# A helical minibinder against a ferritin-like protein from Sporosarcina

The site on this ferritin-like domain-containing protein from Sporosarcina poses a problem of mixed chemistry. Aromatic rings lie among acidic, basic and amide side chains, next to a loop with exposed backbone groups. A binder must cover the rings while compensating the polar groups for any water it displaces.

Target sequence: MFVSTLKQAIHDEYQAYFFYKSLYEQLKEPMWKDFVRHAYEDEKSHYEMFQQLHYMLTGSFVPNPKRPIPCYDAKQCVQKALVDELESIETYKEMLLTIPFEEAYNPLFIALHDEMEHAIRMSTIYNALP

Starting binder, 79 residues: SIAEELLQQMKEVLKFIQDNPQLTSADLNALAQILIILAFNVFEEIDEDEPEGRRINKEVYEVLEEAGKASREIIAANQ

Backbone model:
Amino acid sequence: MFVSTLKQAIHDEYQAYFFYKSLYEQLKEPMWKDFVRHAYEDEKSHYEMFQQLHYMLTGSFVPNPKRPIPCYDAKQCVQKALVDELESIETYKEMLLTIPFEEAYNPLFIALHDEMEHAIRMSTIYNALP
Amino acid sequence: SIAEELLQQMKEVLKFIQDNPQLTSADLNALAQILIILAFNVFEEIDEDEPEGRRINKEVYEVLEEAGKASREIIAANQ
Repeated sequence: MFVSTLKQAIHDEYQAYFFYKSLYEQLKEPMWKDFVRHAYEDEKSHYEMFQQLHYMLTGSFVPNPKRPIPCYDAKQCVQKALVDELESIETYKEMLLTIPFEEAYNPLFIALHDEMEHAIRMSTIYNALP
Repeated sequence: SIAEELLQQMKEVLKFIQDNPQLTSADLNALAQILIILAFNVFEEIDEDEPEGRRINKEVYEVLEEAGKASREIIAANQ
């Protein structure tokens, strides 16, 4: 249960990184670009932390999924990102409640709160875009 | 290329693991973290739709698999 959810989280973080990179290219306002840059830098860190957790639990690394479909429309993509961030918040909360060992706490605590910040940032961008 | 330089660094980490059966679990975990960081930096650099990118991607997974195998063997030998 925890390991299978962790594998899915690793896949999601990988895809989120590249999705946010493509969204970055669709935005014009420097502040919105900065919000999105902060988000994909966090997703990279989460991927690395979660792969480390998976390695500690299983002795192996999780293969990457396919890259996501790139962002083509900023407002639609920000909306998708917001929905995905809200889902990640629920998933990371559940994972935090079911950790199998102490070393899982800090990565999940960090990721959970980062995803909350991302949801706030995406909501702000969504409401600002025409 | 940057991707090949990073892959070469990964191969050097693998060789270090293979050459040092005295490594502790803490050492192996730290080396795994380094490999994960390097691997993601390779993934950022390559285009998997191109033959060269597919080759490099395949070699990254081969290194990761071999590192995991070497690490498990070291842990088993020290029990």

All structures here are computer models, and all effects on binding are predicted from them, not measured.

The starting binder lays its second helix across the site. Its Ala32 meets target Tyr55, its Ile36 sits among target Glu48, Gln51, Gln52 and Phe61, and its Phe40 lies against target Tyr14, Tyr17, Lys44 and Tyr47. The third helix follows the target loop from Gly59 to Asn64. Each variant is made from, and compared with, the best design so far, called the working design.

## Ile37Lys

This substitution in the second helix is predicted to boost binding. Binder Ile37 offers only a hydrocarbon surface to the acidic target Glu48. Lysine preserves that packing and adds a salt bridge, while binder Glu44 gains a bridge to target Lys21. Charge complementarity is the likely benefit, and Lys37 is carried forward.

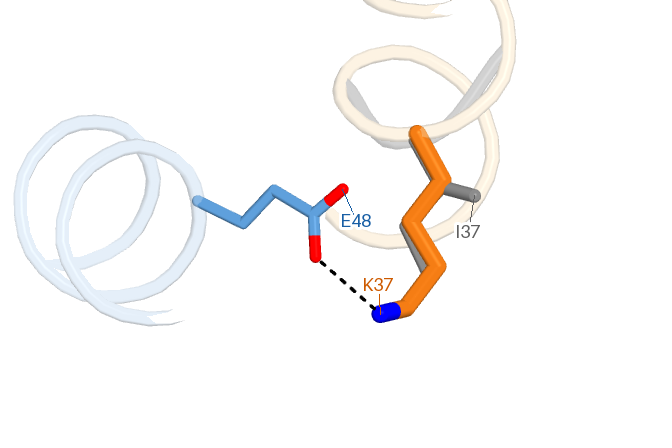
Ile37Lys beside target Glu48, with the old side chain in gray, the new one in orange and the target in blue. Each close-up shows one of several predicted models, with close polar atoms joined by dashes; only those that persist from model to model count as bonds in the text.

## Asn41Phe and Ser71Asp

The pair is disfavored by the calculation and is set aside. Binder Asn41 hydrogen-bonds to target Lys44, which phenylalanine only grazes, and the bridge to target Lys21 also disappears. On the third helix, Asp71 keeps serine's hydrogen bond to target Tyr55 and adds packing. Depriving the lysine of a polar partner may be the cost, but so may partly burying a carboxylate.

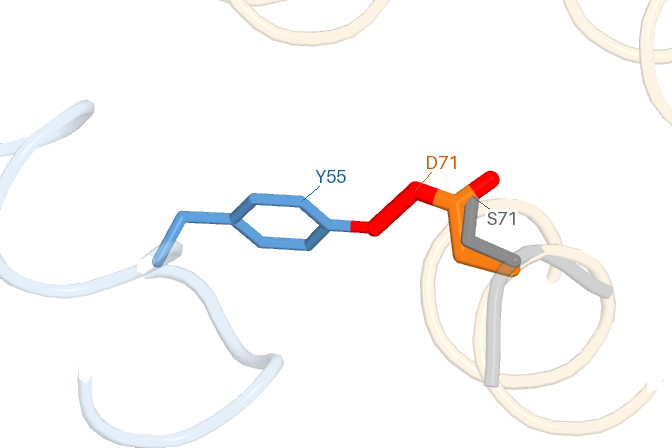
The binder's Ser71Asp substitution beside target Tyr55.

## Ala32Leu and Gln33His

Together these second-helix substitutions are predicted to be neutral. Binder Leu32 rests against target Tyr55, as alanine does. His33 retains glutamine's packing against target Gln52, adds a hydrogen bond to it and reaches target Glu48. The added contacts bring no net advantage, and the working design stands.

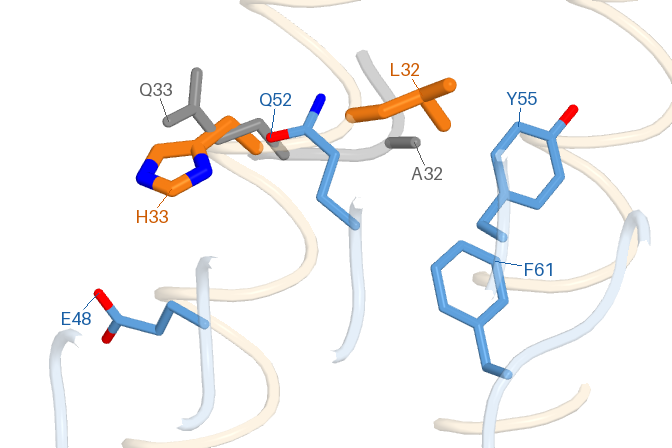
Gln33His and Ala32Leu with target Glu48, Gln52, Tyr55 and Phe61.

## Tyr61Arg and Ala67Gly

This third-helix variant is far superior by the score. Binder Tyr61 lies against target Pro63 and hydrogen-bonds to the backbone and side chain of target Asn64, whereas arginine keeps only the proline contact. Gly67 gives up alanine's marginal contact with target Tyr55.

The second helix also settles differently. Binder Ala32 reaches target Phe61, binder Phe43 replaces Phe40 against target Tyr14, and binder Lys37 keeps its salt bridge but loses its packing. These shifts do not readily explain so large a gain, and neither substitution can be credited alone. Both enter the working design.

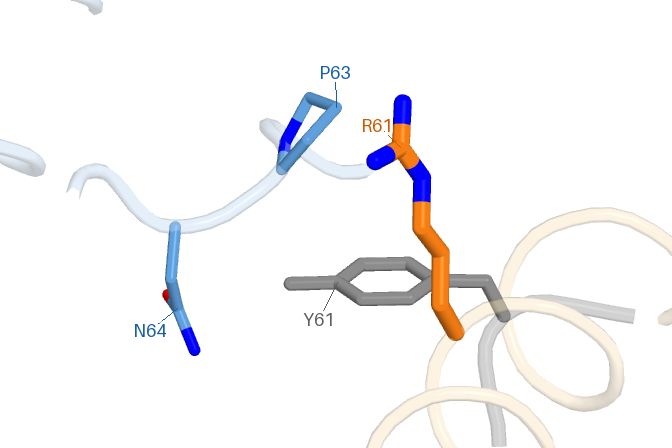
Tyr61Arg alongside target Pro63 and Asn64.

## Ala32His

Histidine here is predicted to diminish binding sharply. Binder Ala32 now touches both Tyr55 and Phe61 of the target. Histidine stays against the tyrosine and hydrogen-bonds to it, but loses the phenylalanine. A polar ring probably suits this aromatic niche less well than a methyl group does, and alanine stays.

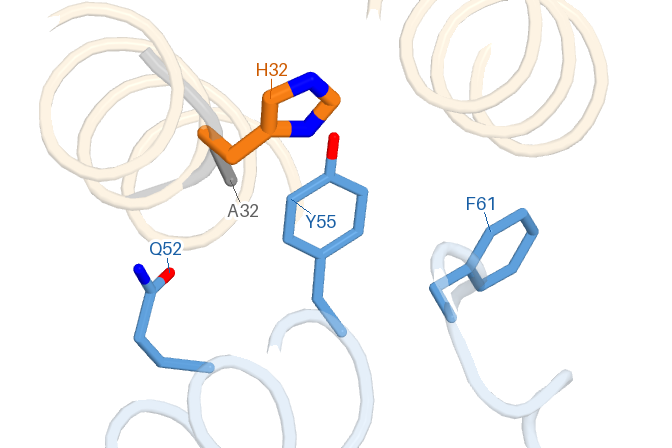
Ala32His among target Gln52, Tyr55 and Phe61.

## Asn29Asp

The calculation is indifferent to this substitution near the start of the second helix. Either residue at binder position 29 makes a backbone hydrogen bond with target Gln52. A main-chain interaction plausibly survives the exchange of an amide for a similarly shaped carboxylate. Asn29 is retained.

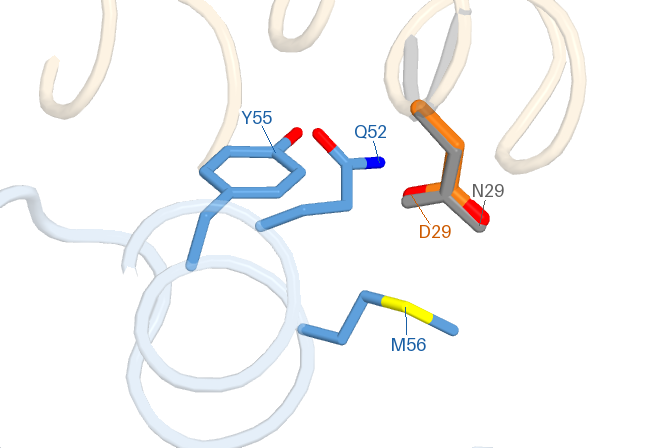
Asn29Asp near target Gln52, Tyr55 and Met56.

## Leu28Arg and Arg61Leu

This combination is strongly disfavored by the calculation and is not adopted. Binder residue 28 has only glancing contact with target Tyr55 in either form. Leu61 loses arginine's packing against target Pro63 and scarcely reaches Asn64. The penalty could come from that loss or from placing a charge where Leu28 may support the binder's own fold.

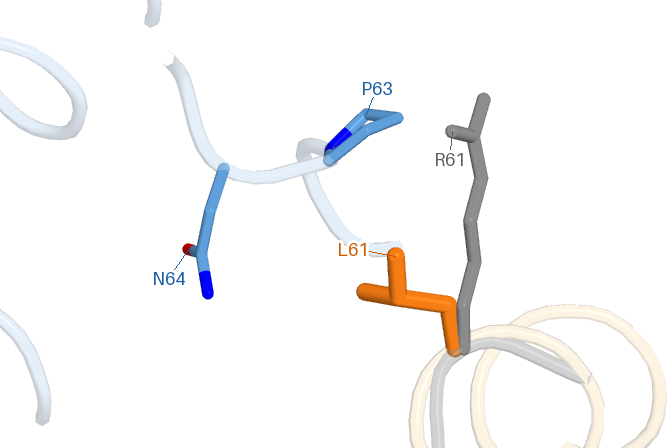
Arg61Leu alongside target Pro63 and Asn64.

## Phe40Trp

The larger ring is predicted to be deleterious. Tryptophan occupies phenylalanine's place against target Tyr17, Lys44 and Tyr47, but the neighboring contacts change. Target Lys44 loses its hydrogen bond with binder Asn41, along with its salt bridge and packing with binder Glu44. The indole seems to disturb this polar network, at a cost that a new hydrogen bond from binder Glu48 to target Tyr14 does not repay. Phe40 remains.

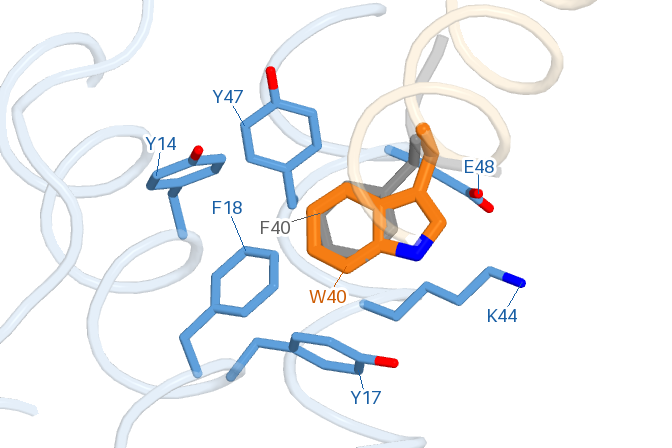
Phe40Trp among target Tyr14, Tyr17, Phe18, Lys44, Tyr47 and Glu48.

## Phe40Trp and Arg72Asn

By the score, this variant is far inferior to the working design, which is kept. Binder Trp40 makes the same contacts as before, with the same losses around target Lys44. In addition, binder Arg72 lies against target Gly59 and hydrogen-bonds to its backbone, whereas the shorter asparagine hardly reaches it. Because tryptophan alone is less damaging, the comparison suggests that arginine's hold on the loop matters.

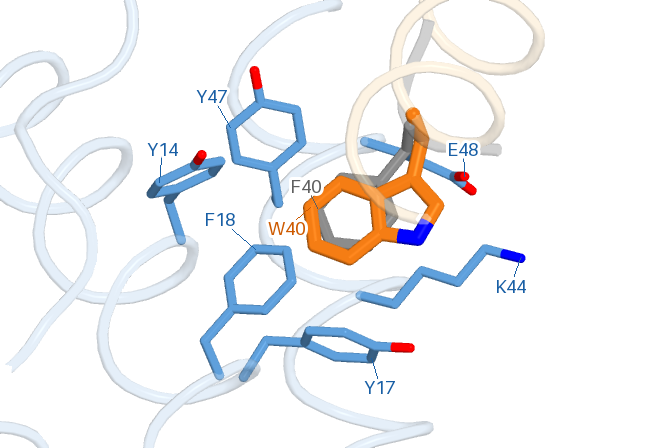
Phe40Trp in the paired variant, with target Tyr14, Tyr17, Lys44 and Tyr47 among the surrounding residues.

## Arg61Glu and Gly68Ala

The predicted effect of this third-helix pair is neutral, and neither substitution is kept. Binder Glu61 leaves target Pro63 and only brushes Asn64. Ala68 sets a methyl group against target Phe61, which glycine scarcely contacts. A gain may be offsetting a loss, or both changes may be minor. In this combination, at least, binder position 61 need not be positive.

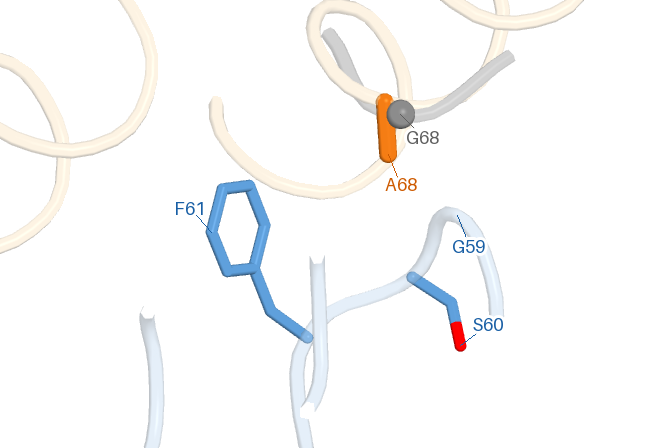
Gly68Ala next to target Gly59, Ser60 and Phe61.

## Ala32Ile and Lys37Glu

These substitutions are predicted to diminish binding and are dropped. Binder Ile32 preserves alanine's contacts with target Tyr55 and Phe61. Glu37, however, replaces the salt bridge to target Glu48 with a close approach of like charges. Repulsion is a reasonable explanation, although the branched isoleucine may contribute, and the backbone hydrogen bond of binder Asn29 is also lost.

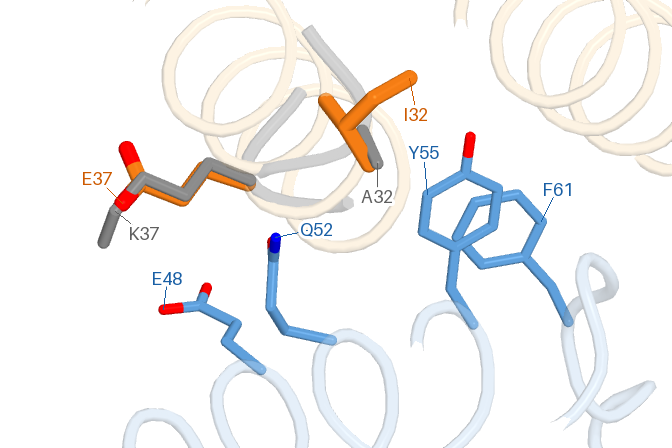
Ala32Ile and Lys37Glu with target Glu48, Gln52, Tyr55 and Phe61.

## Ala32Leu and Leu64Arg

The calculation disfavors this pair, leaving the working design unchanged. Binder Leu32 keeps target Tyr55 but loses Phe61. On the third helix, Arg64 maintains leucine's contact with target Phe61 and adds hydrogen bonds to target Tyr47 and the Val62 backbone. Meanwhile, binder Asn29 and Gln33 lose their backbone hydrogen bonds with target Gln52. A displaced second helix or a partly buried charge could outweigh the new bonds.

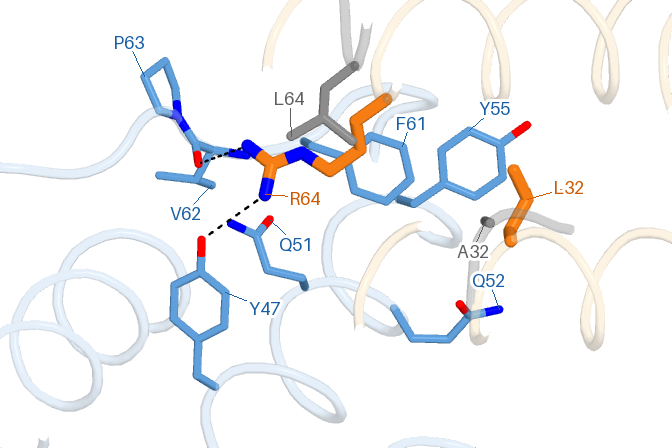
Leu64Arg and Ala32Leu with target residues including Tyr47, Gln52, Tyr55, Phe61 and Val62.

## Ile36Val and Lys37Arg

This conservative pair is about level with the working design by the score, and is not carried forward. Binder Val36 retains target Glu48, Gln51 and Phe61 as neighbors while exchanging Gln52 for Tyr47. Arg37 rests against target Glu48 without lysine's salt bridge. A nearby positive charge may be enough, although the accompanying valine complicates that inference.

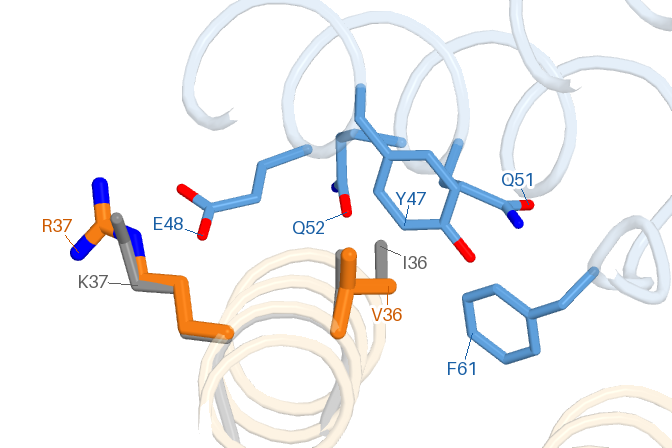
Ile36Val and Lys37Arg facing target Tyr47, Glu48, Gln51, Gln52 and Phe61.

## Leu28Ile

Exchanging leucine for its isomer is predicted to be strongly deleterious. Binder Ile28 makes fuller contact with target Tyr55 than leucine does, and binder Ser71 gains a hydrogen bond to the same tyrosine, so the contacts do not explain the result. Branching at the beta carbon may fit the second helix or the binder's core poorly. Leu28 stays.

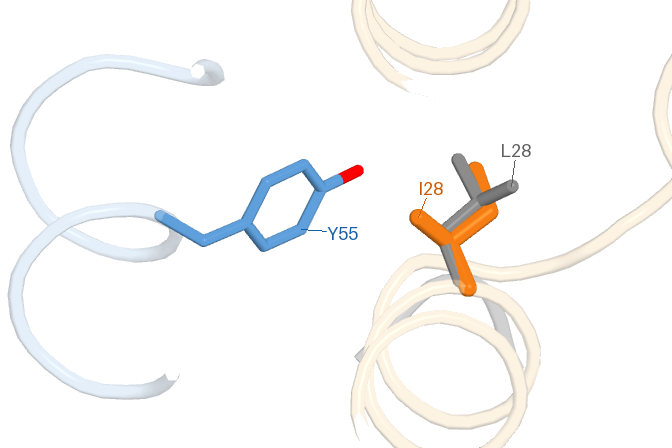
Leu28Ile beside target Tyr55.

## Asn29Phe and Glu44Gln

Predicted binding diminishes greatly with this pair, and neither change is retained. Binder Phe29 keeps the backbone hydrogen bond with target Gln52 and adds packing against target Tyr55 and Met56. Gln44 preserves glutamate's contacts with target Tyr17, but offers target Lys44 a hydrogen bond in place of a salt bridge. That bridge is also lost in the disfavored Trp40 variants, which points to the charge pair without excluding a penalty from Phe29.

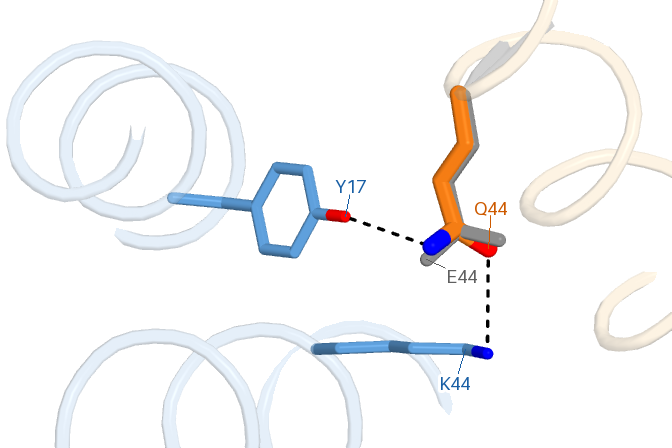
The binder's Glu44Gln substitution with target Tyr17 and Lys44.

## Glu48Lys and Ile75Gln

The calculation heavily disfavors this variant, so the working design stands. The binder's own Glu48, in a loop, forms a salt bridge with target Arg67. Lysine remains in contact but sets one positive charge beside another. Binder residue 75 only skims target Tyr55 in either form. Charge reversal is the more visible liability, though glutamine could also weaken the packing of the third helix.

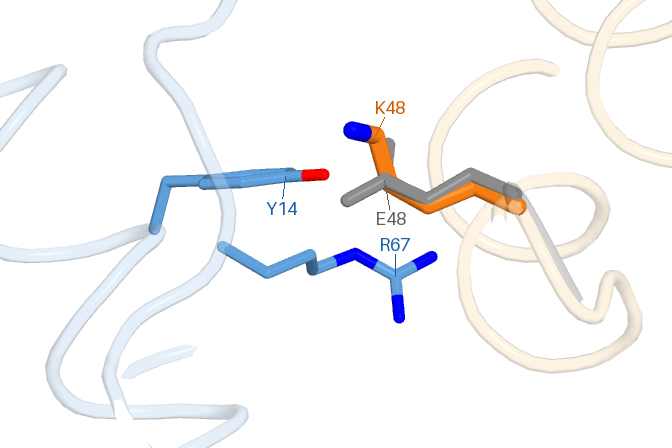
The binder's Glu48Lys substitution near target Tyr14 and Arg67.

## The design with Ile37Lys, Tyr61Arg and Ala67Gly

The best design of the series carries these three substitutions. It is far superior to the starting binder by the score, and its interface is modelled with confidence.

Final sequence: SIAEELLQQMKEVLKFIQDNPQLTSADLNALAQILIKLAFNVFEEIDEDEPEGRRINKEVREVLEEGGKASREIIAANQ

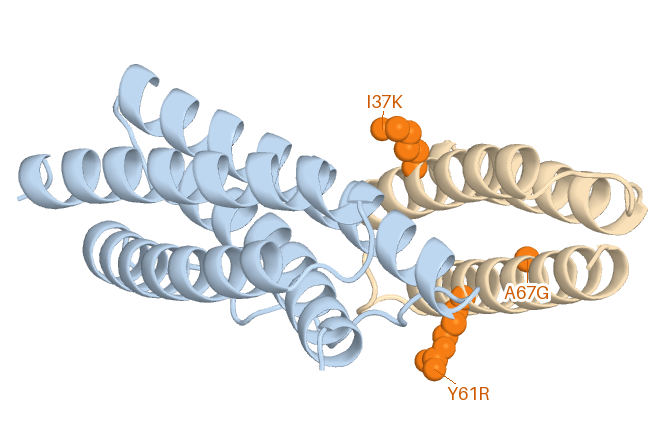
The whole final complex, with the target in pale blue, the binder in pale orange and the side chains that differ from the start as orange spheres.

## What this target wants from a binder

The predictions favor a nonpolar center made of side chains of suitable size. In the best design, binder Ala32 lies against target Tyr55 and Phe61, and binder Ile36 and Leu64 also cover that phenylalanine. Binder Phe40 meets target Tyr17 and Tyr47, while binder Phe43 meets target Tyr14.

Around this center, they favor complementary polar groups: a positive residue at binder position 37 for target Glu48, binder Asn41 and an acidic Glu44 for target Lys44, and an acidic binder Glu48 for target Arg67. The long binder Arg72 reaches the backbone of target Gly59. Binder Arg61 and Gly67 are favored as a pair, with their separate roles unresolved.

The clearest things to avoid in the binder are histidine at 32, tryptophan at 40 and isoleucine at 28, each disfavored alone. Paired variants also argue against reversing the charges at 37 and 48 or neutralizing those at 44 and 72. Extra hydrogen bonds or packing do not by themselves predict stronger binding at this site, particularly when an existing charge pair is lost.